# Designing an antibody Fv against the DNA polymerase I 5'-3' exonuclease domain

The target is the 5'-3' exonuclease domain of DNA polymerase I from Mycobacterium bovis.

Target sequence: TPRQYPDFAALRGDPSDNLPGIPGVGEKTAAKWIAEYGSLRSLVDNVDAVRGKVGDALRANLASVVRNRELTDLVRDVPLAQTPDTLRLQPWDR

Starting Fv, with each chain numbered sequentially: VH: QVQLVQSGAEVKKPGASVKVSCKGSGYDLEDHFLHWVRQAPGQRLEWIGEIDPEPDDAYYNQKFKGRVTLTVDISASTAYMELSSLRSEDTAVYYCARRELLPIGGFALVVWGQGTLVTVSS VL: DVVMTQSPLSLPVTPGEPASISCRSSQSFLGSRGKNYLNWYLQKPGQSPQLLIYGASNRFSGVPDRFSGSGSGTDFTLKISRVEAEDVGVYYCMQYMHYPETFGQGTKVEIK

Predicted structure:
Amino acid sequence: TPRQYPDFAALRGDPSDNLPGIPGVGEKTAAKWIAEYGSLRSLVDNVDAVRGKVGDALRANLASVVRNRELTDLVRDVPLAQTPDTLRLQPWDR
Amino acid sequence: QVQLVQSGAEVKKPGASVKVSCKGSGYDLEDHFLHWVRQAPGQRLEWIGEIDPEPDDAYYNQKFKGRVTLTVDISASTAYMELSSLRSEDTAVYYCARRELLPIGGFALVVWGQGTLVTVSS
Amino acid sequence: DVVMTQSPLSLPVTPGEPASISCRSSQSFLGSRGKNYLNWYLQKPGQSPQLLIYGASNRFSGVPDRFSGSGSGTDFTLKISRVEAEDVGVYYCMQYMHYPETFGQGTKVEIK
Repeated sequence: TPRQYPDFAALRGDPSDNLPGIPGVGEKTAAKWIAEYGSLRSLVDNVDAVRGKVGDALRANLASVVRNRELTDLVRDVPLAQTPDTLRLQPWDR
Repeated sequence: QVQLVQSGAEVKKPGASVKVSCKGSGYDLEDHFLHWVRQAPGQRLEWIGEIDPEPDDAYYNQKFKGRVTLTVDISASTAYMELSSLRSEDTAVYYCARRELLPIGGFALVVWGQGTLVTVSS
Repeated sequence: DVVMTQSPLSLPVTPGEPASISCRSSQSFLGSRGKNYLNWYLQKPGQSPQLLIYGASNRFSGVPDRFSGSGSGTDFTLKISRVEAEDVGVYYCMQYMHYPETFGQGTKVEIK
């Protein structure tokens, strides 16, 4: 949903906004995490329970992820926000 | 309402396999991890593994040495746990349970199936 | 596997009196974000487990306020301020920080 896009972008990155992604974490992993955890905040709050190499990558890059989320909020707060209603769990066209 | 309904009790011989089903209703199976937990008579609960129904990715307790396989059939809203090379110590009640995100950001196994007794005897 | 030790293992209680159950481990369940990865479950006779407390201290929806959880890291406590007949069963702590997830031995609470 539009409400999940900032959380998704913080995890996957957004090259068009110069937001770096997490090594080893692509669109599929980011979307799955957001669907399961409901939000980036919930994912980060449970970070020590995230399994696999992608979980290790998330833990190592927490500061970057939190910063990306804050930057995405600034974009969303722009007065003429263009909300990508169709990008809920379907990230950038790739 | 979310429900998990498991298949009925099974009696098996040592060396055989058993496949326990867990049918979910009231939600989209693909949206939640399912966990499998067992309880031998008079013993504590024991975690077997978990499965992400989409993309069908499972993670197992190494204690079972590759004897367990977790699968899902999304179109039937049903998850399966298959345990092979059965031993008498595998006699237990087997539960499926759905992992849920709770308020304040906690995870827990909230919705449990009713349990399936698997008895392994000669 | 992480071993969790519950005490007591058997707890006969007079109705209306308090009960206290301990769960201890040599490994910490306190995560880097200050969260404790420990839950408490009750398994009533003949039933599936049911969630009581999550994150060490958060009462699950519908659980009576006589149940409370406390502790952090390696030491956790579940308290029942006034035990009722419906509280009989086996109480388990469960950790989900360290693979594989593990449960305590269980504490059987019964009316004496």

Every structure and binding outcome here is a computed prediction, with no measurement behind it.

## The heavy-chain loops and CDR-L1

The first design makes one change in CDR-H3, heavy R99→D, and the predicted verdict is destabilizing for binding. A long, positive side chain becomes a short, negative one. Neither version can be placed reliably on the target, so a preference for arginine is only an inference. The starting Fv remains the parent sequence, the best so far and the basis for the next design.

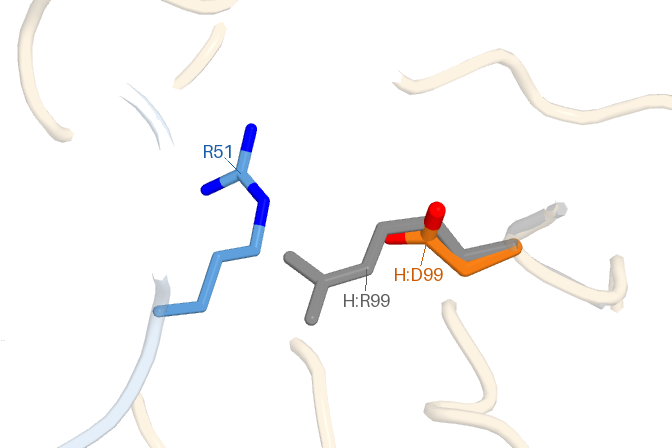
Heavy R99→D is shown with target R51, with the old side chain gray, the new one orange and the target blue. Here and below, any dashes link polar atoms that lie close in one sampled model; the discussion ignores those that don't recur across predictions.

For heavy F33→G, D52→Y and R99→H together, the computed call is worse. CDR-H1 loses a ring, CDR-H2 gains one, and two charged side chains are replaced. Without a dependable model of the complex, the loss cannot be traced to any one of them.

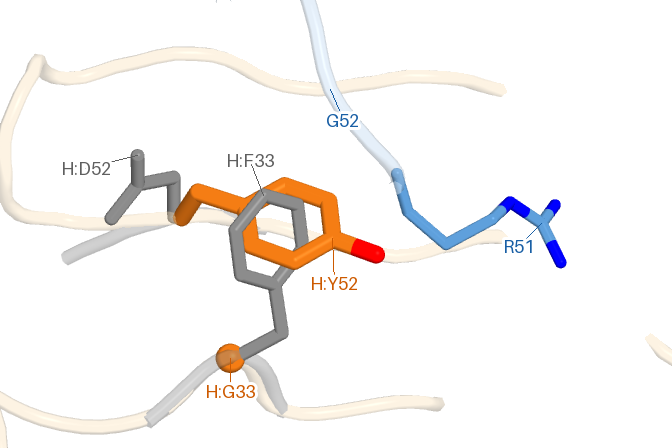
Heavy D52→Y and F33→G appear with target R51 and G52.

The binder bearing light G31→Y is predicted to engage the target less tightly than the parent sequence does. Glycine permits backbone shapes that other residues resist, so CDR-L1 may need its flexibility or small size. No trustworthy contacts are available to check this.

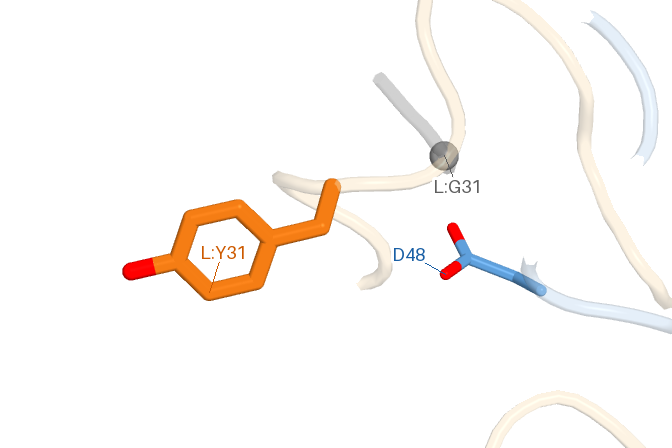
Light G31→Y is drawn with target D48.

The next design combines heavy E50→Q and R99→Y with light Y99→V, and is modelled as destabilizing for binding. It removes a charge from each of CDR-H2 and CDR-H3 and a ring from CDR-L3. The docking is too uncertain to show which matters.

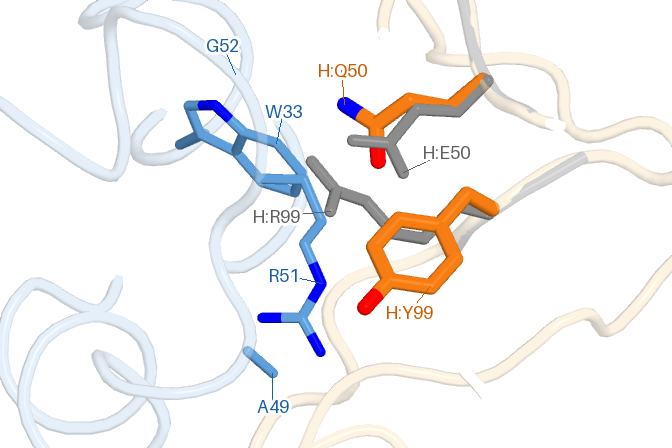
Heavy E50→Q and R99→Y are shown with target W33, A49, R51 and G52.

With heavy F33→Y and D52→E plus light G31→Y, the predicted call is worse. The heavy-chain changes are conservative, adding a hydroxyl and lengthening an acid. Light Y31 is a suspect because it is unfavorable alone, but again there is no reliable pose to consult.

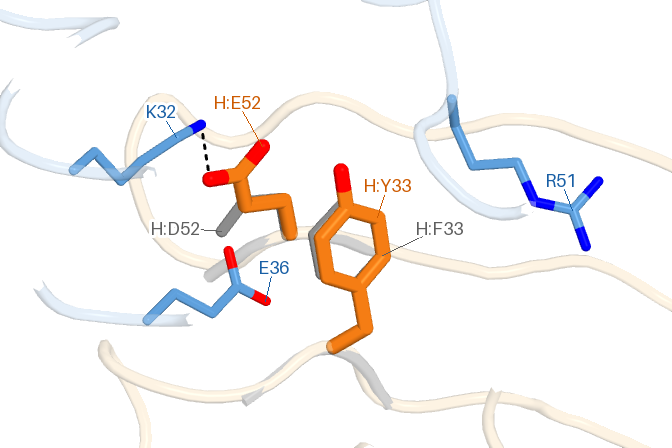
Heavy D52→E and F33→Y appear with target K32, E36 and R51.

An Fv carrying heavy F33→D, E50→Q and L101→E is expected to hold the target less tightly than the parent sequence. Two hydrophobic side chains, in CDR-H1 and CDR-H3, become acids, which are costly to bury without a partner. That explanation is tentative, since the binding geometry is unresolved.

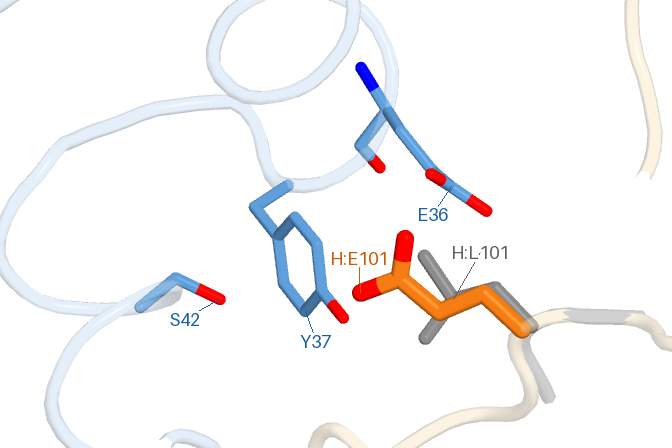
Heavy L101→E is drawn with target E36, Y37 and S42.

## CDR-H2, CDR-L3 and the neighboring loops

Heavy D52→Y comes next with light Y96→I and Y99→D, and the computed verdict is neutral for binding. CDR-H2 gains a tyrosine while CDR-L3 gives up two. A tie between two designs that lack a settled pose says little about these positions, and the parent sequence stays.

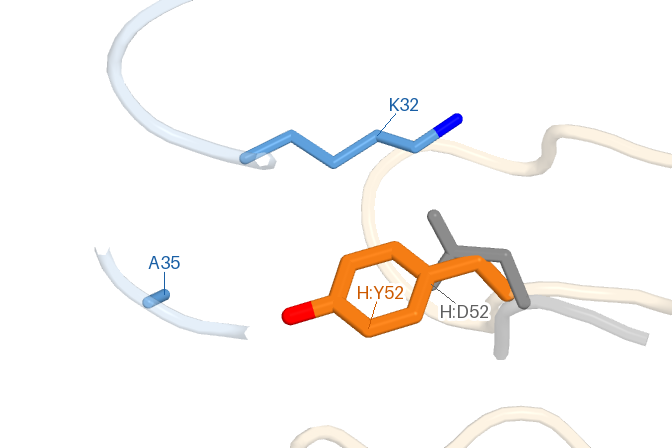
Heavy D52→Y is shown with target K32 and A35.

For heavy F33→E and D52→Y with light G31→Y, the prediction is worse. In effect, a ring and an acid trade places between CDR-H1 and CDR-H2. Contacts offer no explanation, although all three designs containing light Y31 fall below the starting Fv.

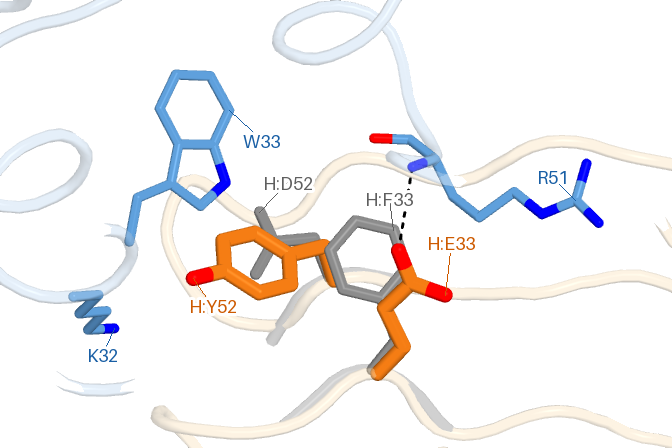
Heavy F33→E and D52→Y appear with target K32, W33 and R51.

The binder bearing light E101→D is predicted to engage the target more tightly than the parent sequence does. The complex now has a credible pose, in which light D101 of CDR-L3 forms a salt bridge with target R51. Aspartate keeps the charge of glutamate but is one methylene shorter, so the benefit probably lies in how the carboxylate is positioned. In this pose, heavy F33, E50 and F107 also lie against target R51. This design becomes the parent sequence.

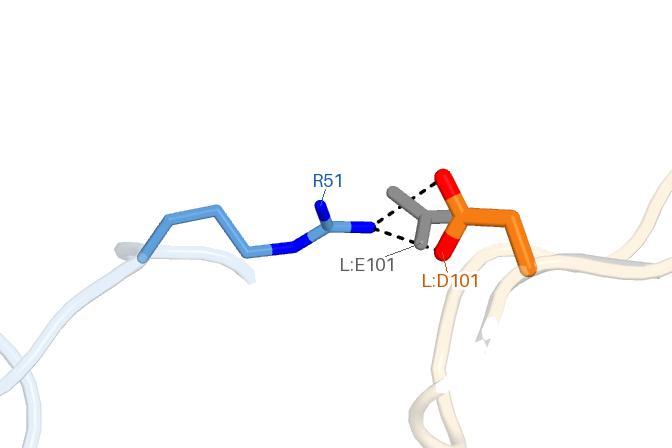
Light E101→D is drawn with target R51.

## The loops facing target K32 and R51

The next changes are heavy F33→Y and P55→D with light M97→N, and the predicted verdict is strongly destabilizing for binding. In the parent sequence, heavy F33 rests against target R51, while heavy P55 and light M97 have no lasting contact with the target. After the changes, the Fv no longer docks convincingly. Either disturbed packing or altered loop shape could be responsible, and the three changes cannot be separated.

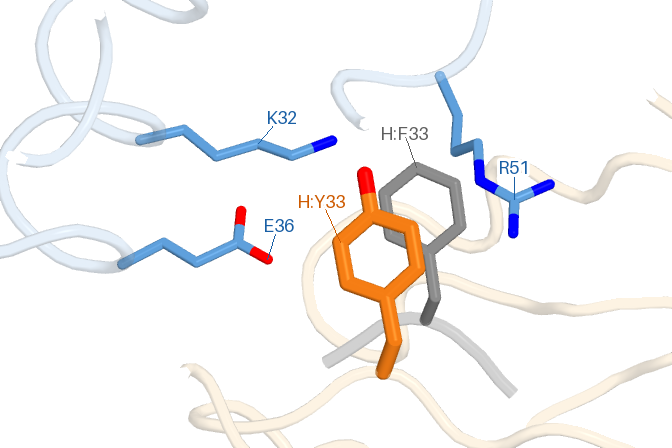
Heavy F33→Y is shown with target K32, E36 and R51.

For heavy H32→Y and P55→D with light P100→T, the computed call is worse. None of the three original residues touches the target consistently, yet the pose again becomes uncertain. Proline restricts the backbone, so removing two may loosen CDR-H2 and CDR-L3 in this background, though the new CDR-H1 tyrosine could also contribute.

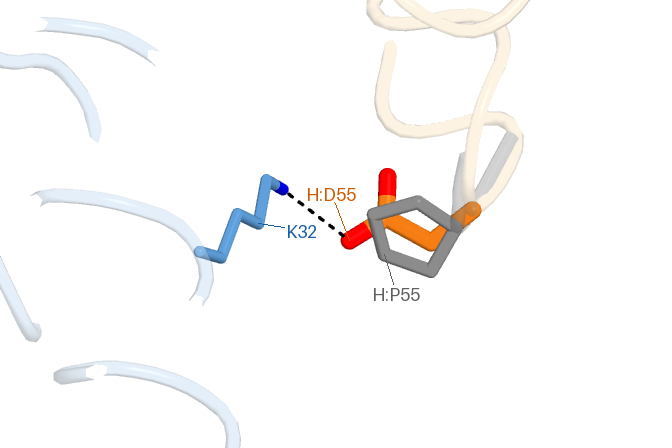
Heavy P55→D appears with target K32.

An Fv with heavy D28→T, D52→Y and E54→Q is expected to bind about as tightly as the parent sequence. Heavy position 28 has no stable contact before or after. Heavy D52 has a salt bridge with target K32, whereas the tyrosine lies against target K32 and E36. Heavy Q54 loses the glutamate's salt bridge with target K28 and its backbone hydrogen bond to target K32.

The pose also shifts. Heavy F33 moves from target R51 to target K32 and E36, and heavy D31 meets target A35, while heavy E50 and Y59 lose their packing against target R51 and G52, respectively. The new packing seems to balance the losses, and the changes are not kept.

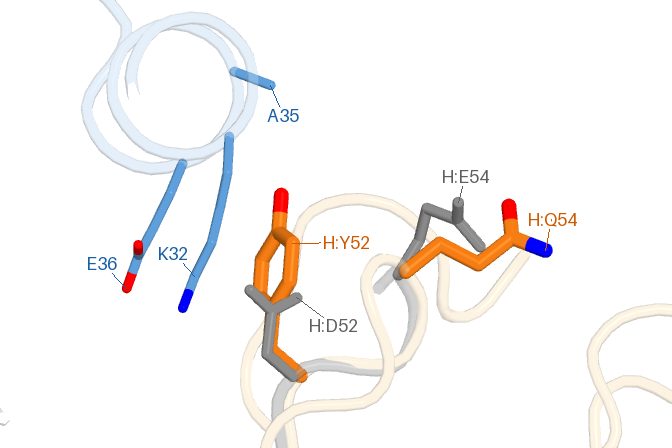
Heavy D52→Y and E54→Q are drawn with target K32, A35 and E36.

The following design combines heavy F33→Y, D52→Y and F107→L, and the modelled verdict is stabilizing for binding. Both phenylalanines originally contact target R51. Now heavy Y33 hydrogen-bonds to target K32, and both new tyrosines press against target K32 and E36, with heavy Y52 giving up the aspartate's salt bridge. Tyrosine suits such a surface because its ring can cover the carbon stems of charged side chains while its hydroxyl meets their polar ends. In CDR-H3, heavy L107 settles against target Y37 and N46.

Elsewhere, heavy D57 takes over the salt bridge with target K32, heavy Y59 contacts target R51, and heavy G105 makes a backbone hydrogen bond to target N46. Heavy E54 loses its links to target K28 and K32, and heavy L101 leaves target E36. Heavy Y33 and Y52 have each appeared in poorer designs, so the credit belongs to the combination, which becomes the parent sequence.

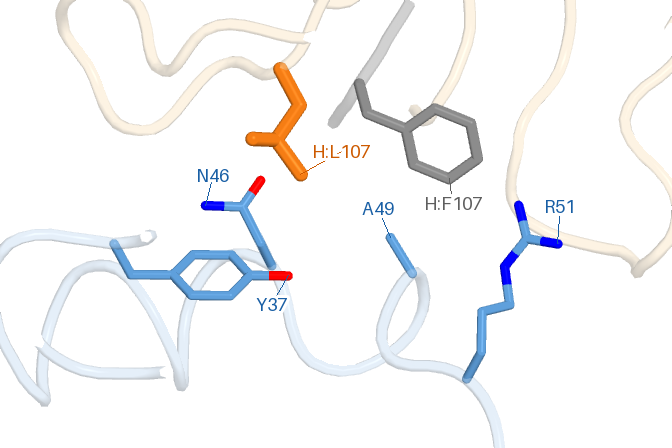
Heavy F107→L is shown with target Y37, N46, A49 and R51.

## CDR-L3 and target D48 to R51

For light M97→N, Y99→D and P100→T, the predicted call is worse. Light M97 packs against target D48 and light Y99 against target R51. Their smaller, polar replacements each make a backbone hydrogen bond to target R51, while light T100 only grazes that arginine, where the proline has no steady contact.

Heavy W47 gains contact with target R51, light H98 pairs its backbone with that of target D48, and light K35 moves from target N46 to D45. However, heavy Y33 loses its hydrogen bond to target K32, and heavy L107 leaves target Y37. The new hydrogen bonds, which must displace bonds to water, may not repay the lost packing. The parent sequence stands.

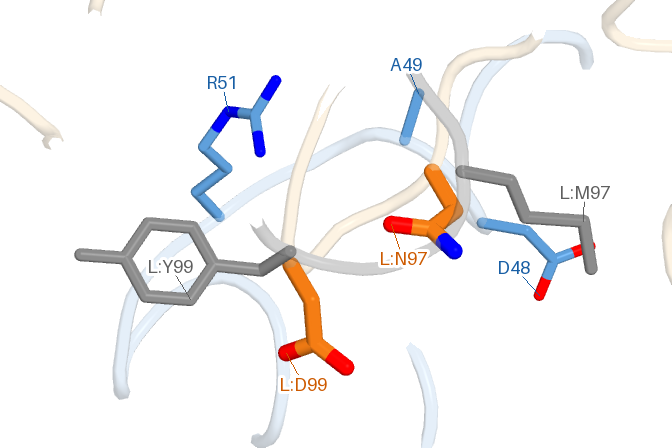
Light M97→N and Y99→D appear with target D48, A49 and R51.

## CDR-H1 and CDR-H3 against the target helices

The binder bearing heavy Y33→E, L34→I and L107→I is predicted to engage the target about as tightly as the parent sequence does. Heavy E33 loses the tyrosine's contacts with target K32 and still touches target E36, now bringing two negative charges together. Heavy I107 keeps the leucine's contact with target N46 but loses target Y37, and heavy position 34 has no regular partner in either form. Heavy W47 gains target R51, while heavy Y59 loses target G52. These contacts suggest a loss and do not readily explain the tie. The changes are not carried forward.

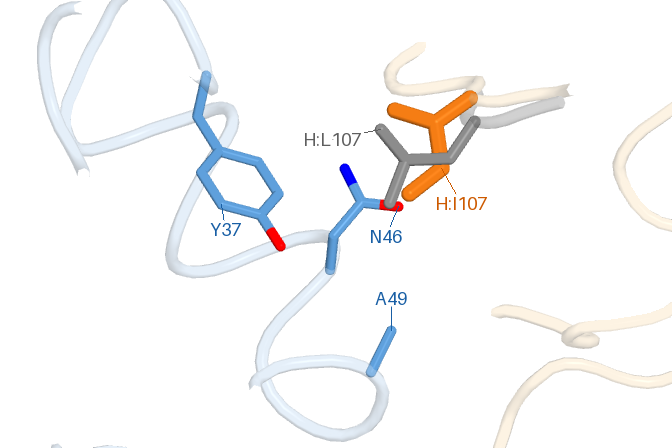
Heavy L107→I is drawn with target Y37, N46 and A49.

## CDR-H2 and CDR-L3 at the target's basic residues

Next come heavy P55→D with light H98→K and P100→T, and the computed verdict is stabilizing for binding. None of the old residues holds a steady contact. Heavy D55 now lies against target K32 and forms a salt bridge with it, joining heavy D57. Light K98 makes a backbone-to-backbone hydrogen bond with target D48, and both light K98 and T100 make backbone hydrogen bonds to target R51. Light K98 also rests against target R59 despite their like charges, and light K35 loses target N46.

Both proline replacements occur in earlier, poorer designs, so their value probably depends on the surrounding sequence. Light K98 is never tested alone and cannot take the credit either. All three changes enter the parent sequence.

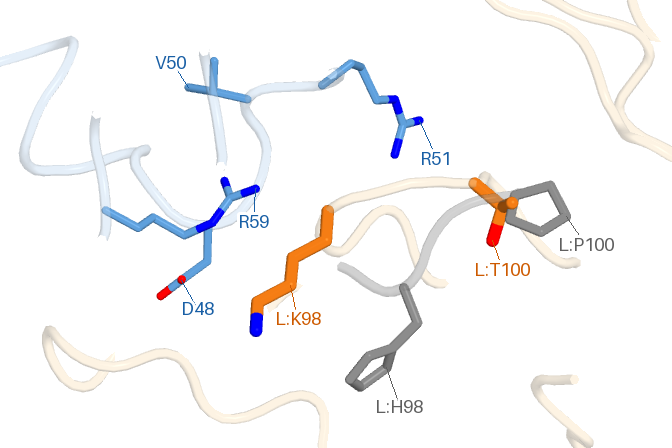
Light H98→K and P100→T are shown with target D48, V50, R51 and R59.

For heavy D57→I, the predicted call is worse. The aspartate forms a salt bridge with target K32, whereas isoleucine finds no lasting partner. Heavy E50 and Y59 also lose their packing against target R51 and G52, respectively. The light chain gains a salt bridge from light R33 to target D93, and hydrogen bonds from light Y37 to the target D45 backbone and from the light Y99 backbone to target R51. These apparently do not compensate, which suggests that heavy D57 is useful even with heavy D55 present. The aspartate stays.

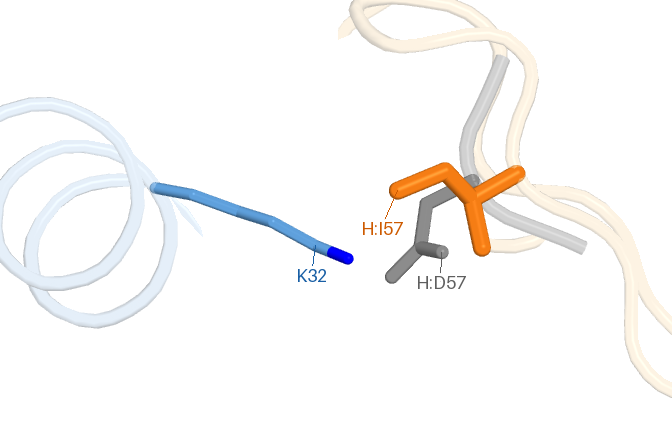
Heavy D57→I appears with target K32.

## The whole interface

The best design carries heavy F33→Y, D52→Y, P55→D and F107→L with light H98→K, P100→T and E101→D. It is predicted to bind far better than the starting Fv, with moderate confidence in the modelled interface.

Final sequence: VH: QVQLVQSGAEVKKPGASVKVSCKGSGYDLEDHYLHWVRQAPGQRLEWIGEIYPEDDDAYYNQKFKGRVTLTVDISASTAYMELSSLRSEDTAVYYCARRELLPIGGLALVVWGQGTLVTVSS VL: DVVMTQSPLSLPVTPGEPASISCRSSQSFLGSRGKNYLNWYLQKPGQSPQLLIYGASNRFSGVPDRFSGSGSGTDFTLKISRVEAEDVGVYYCMQYMKYTDTFGQGTKVEIK

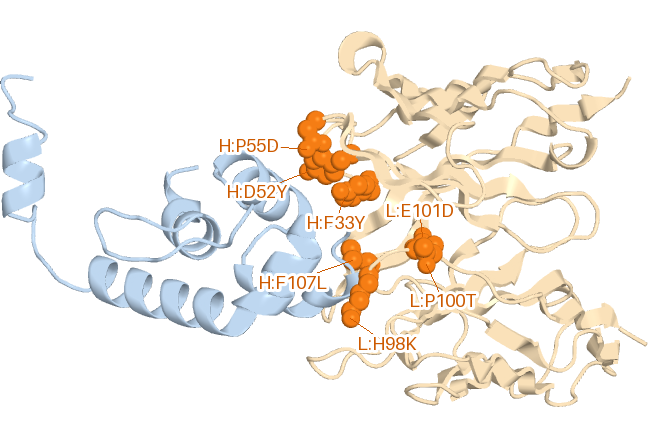
The final complex is shown with the target pale blue, the binder pale orange and side chains that differ from the start as orange spheres.

The predictions favor acids and tyrosines around two basic target residues. At target R51, they favor a short acid at light 101, the only improvement isolated by a single change, accompanied by a salt bridge from heavy E50 and packing from heavy Y59. At target K32, they favor aspartates at heavy 55 and 57, with tyrosines at heavy 33 and 52 that also cover target E36, although one combination tolerates glutamate at heavy 33. Heavy R99 supplies the positive partner for target E36.

Around target Y37 and N46, the models favor aliphatic side chains at heavy 101 and 107 and a backbone hydrogen bond from heavy G105. Along target D48 to R51, they favor packing from light Y37, Y96 and M97, with hydrogen bonds from light S32, K98 and T100. Light Y99 extends the interface to target D56.

The predictions argue against aspartate at heavy 99, isoleucine at heavy 57 and tyrosine at light 31, each unfavorable alone in the background tested. Less directly, they discourage replacing light M97 and Y99 with small polar residues. The other favored changes arrive in groups, and their predicted benefit may not transfer one residue at a time.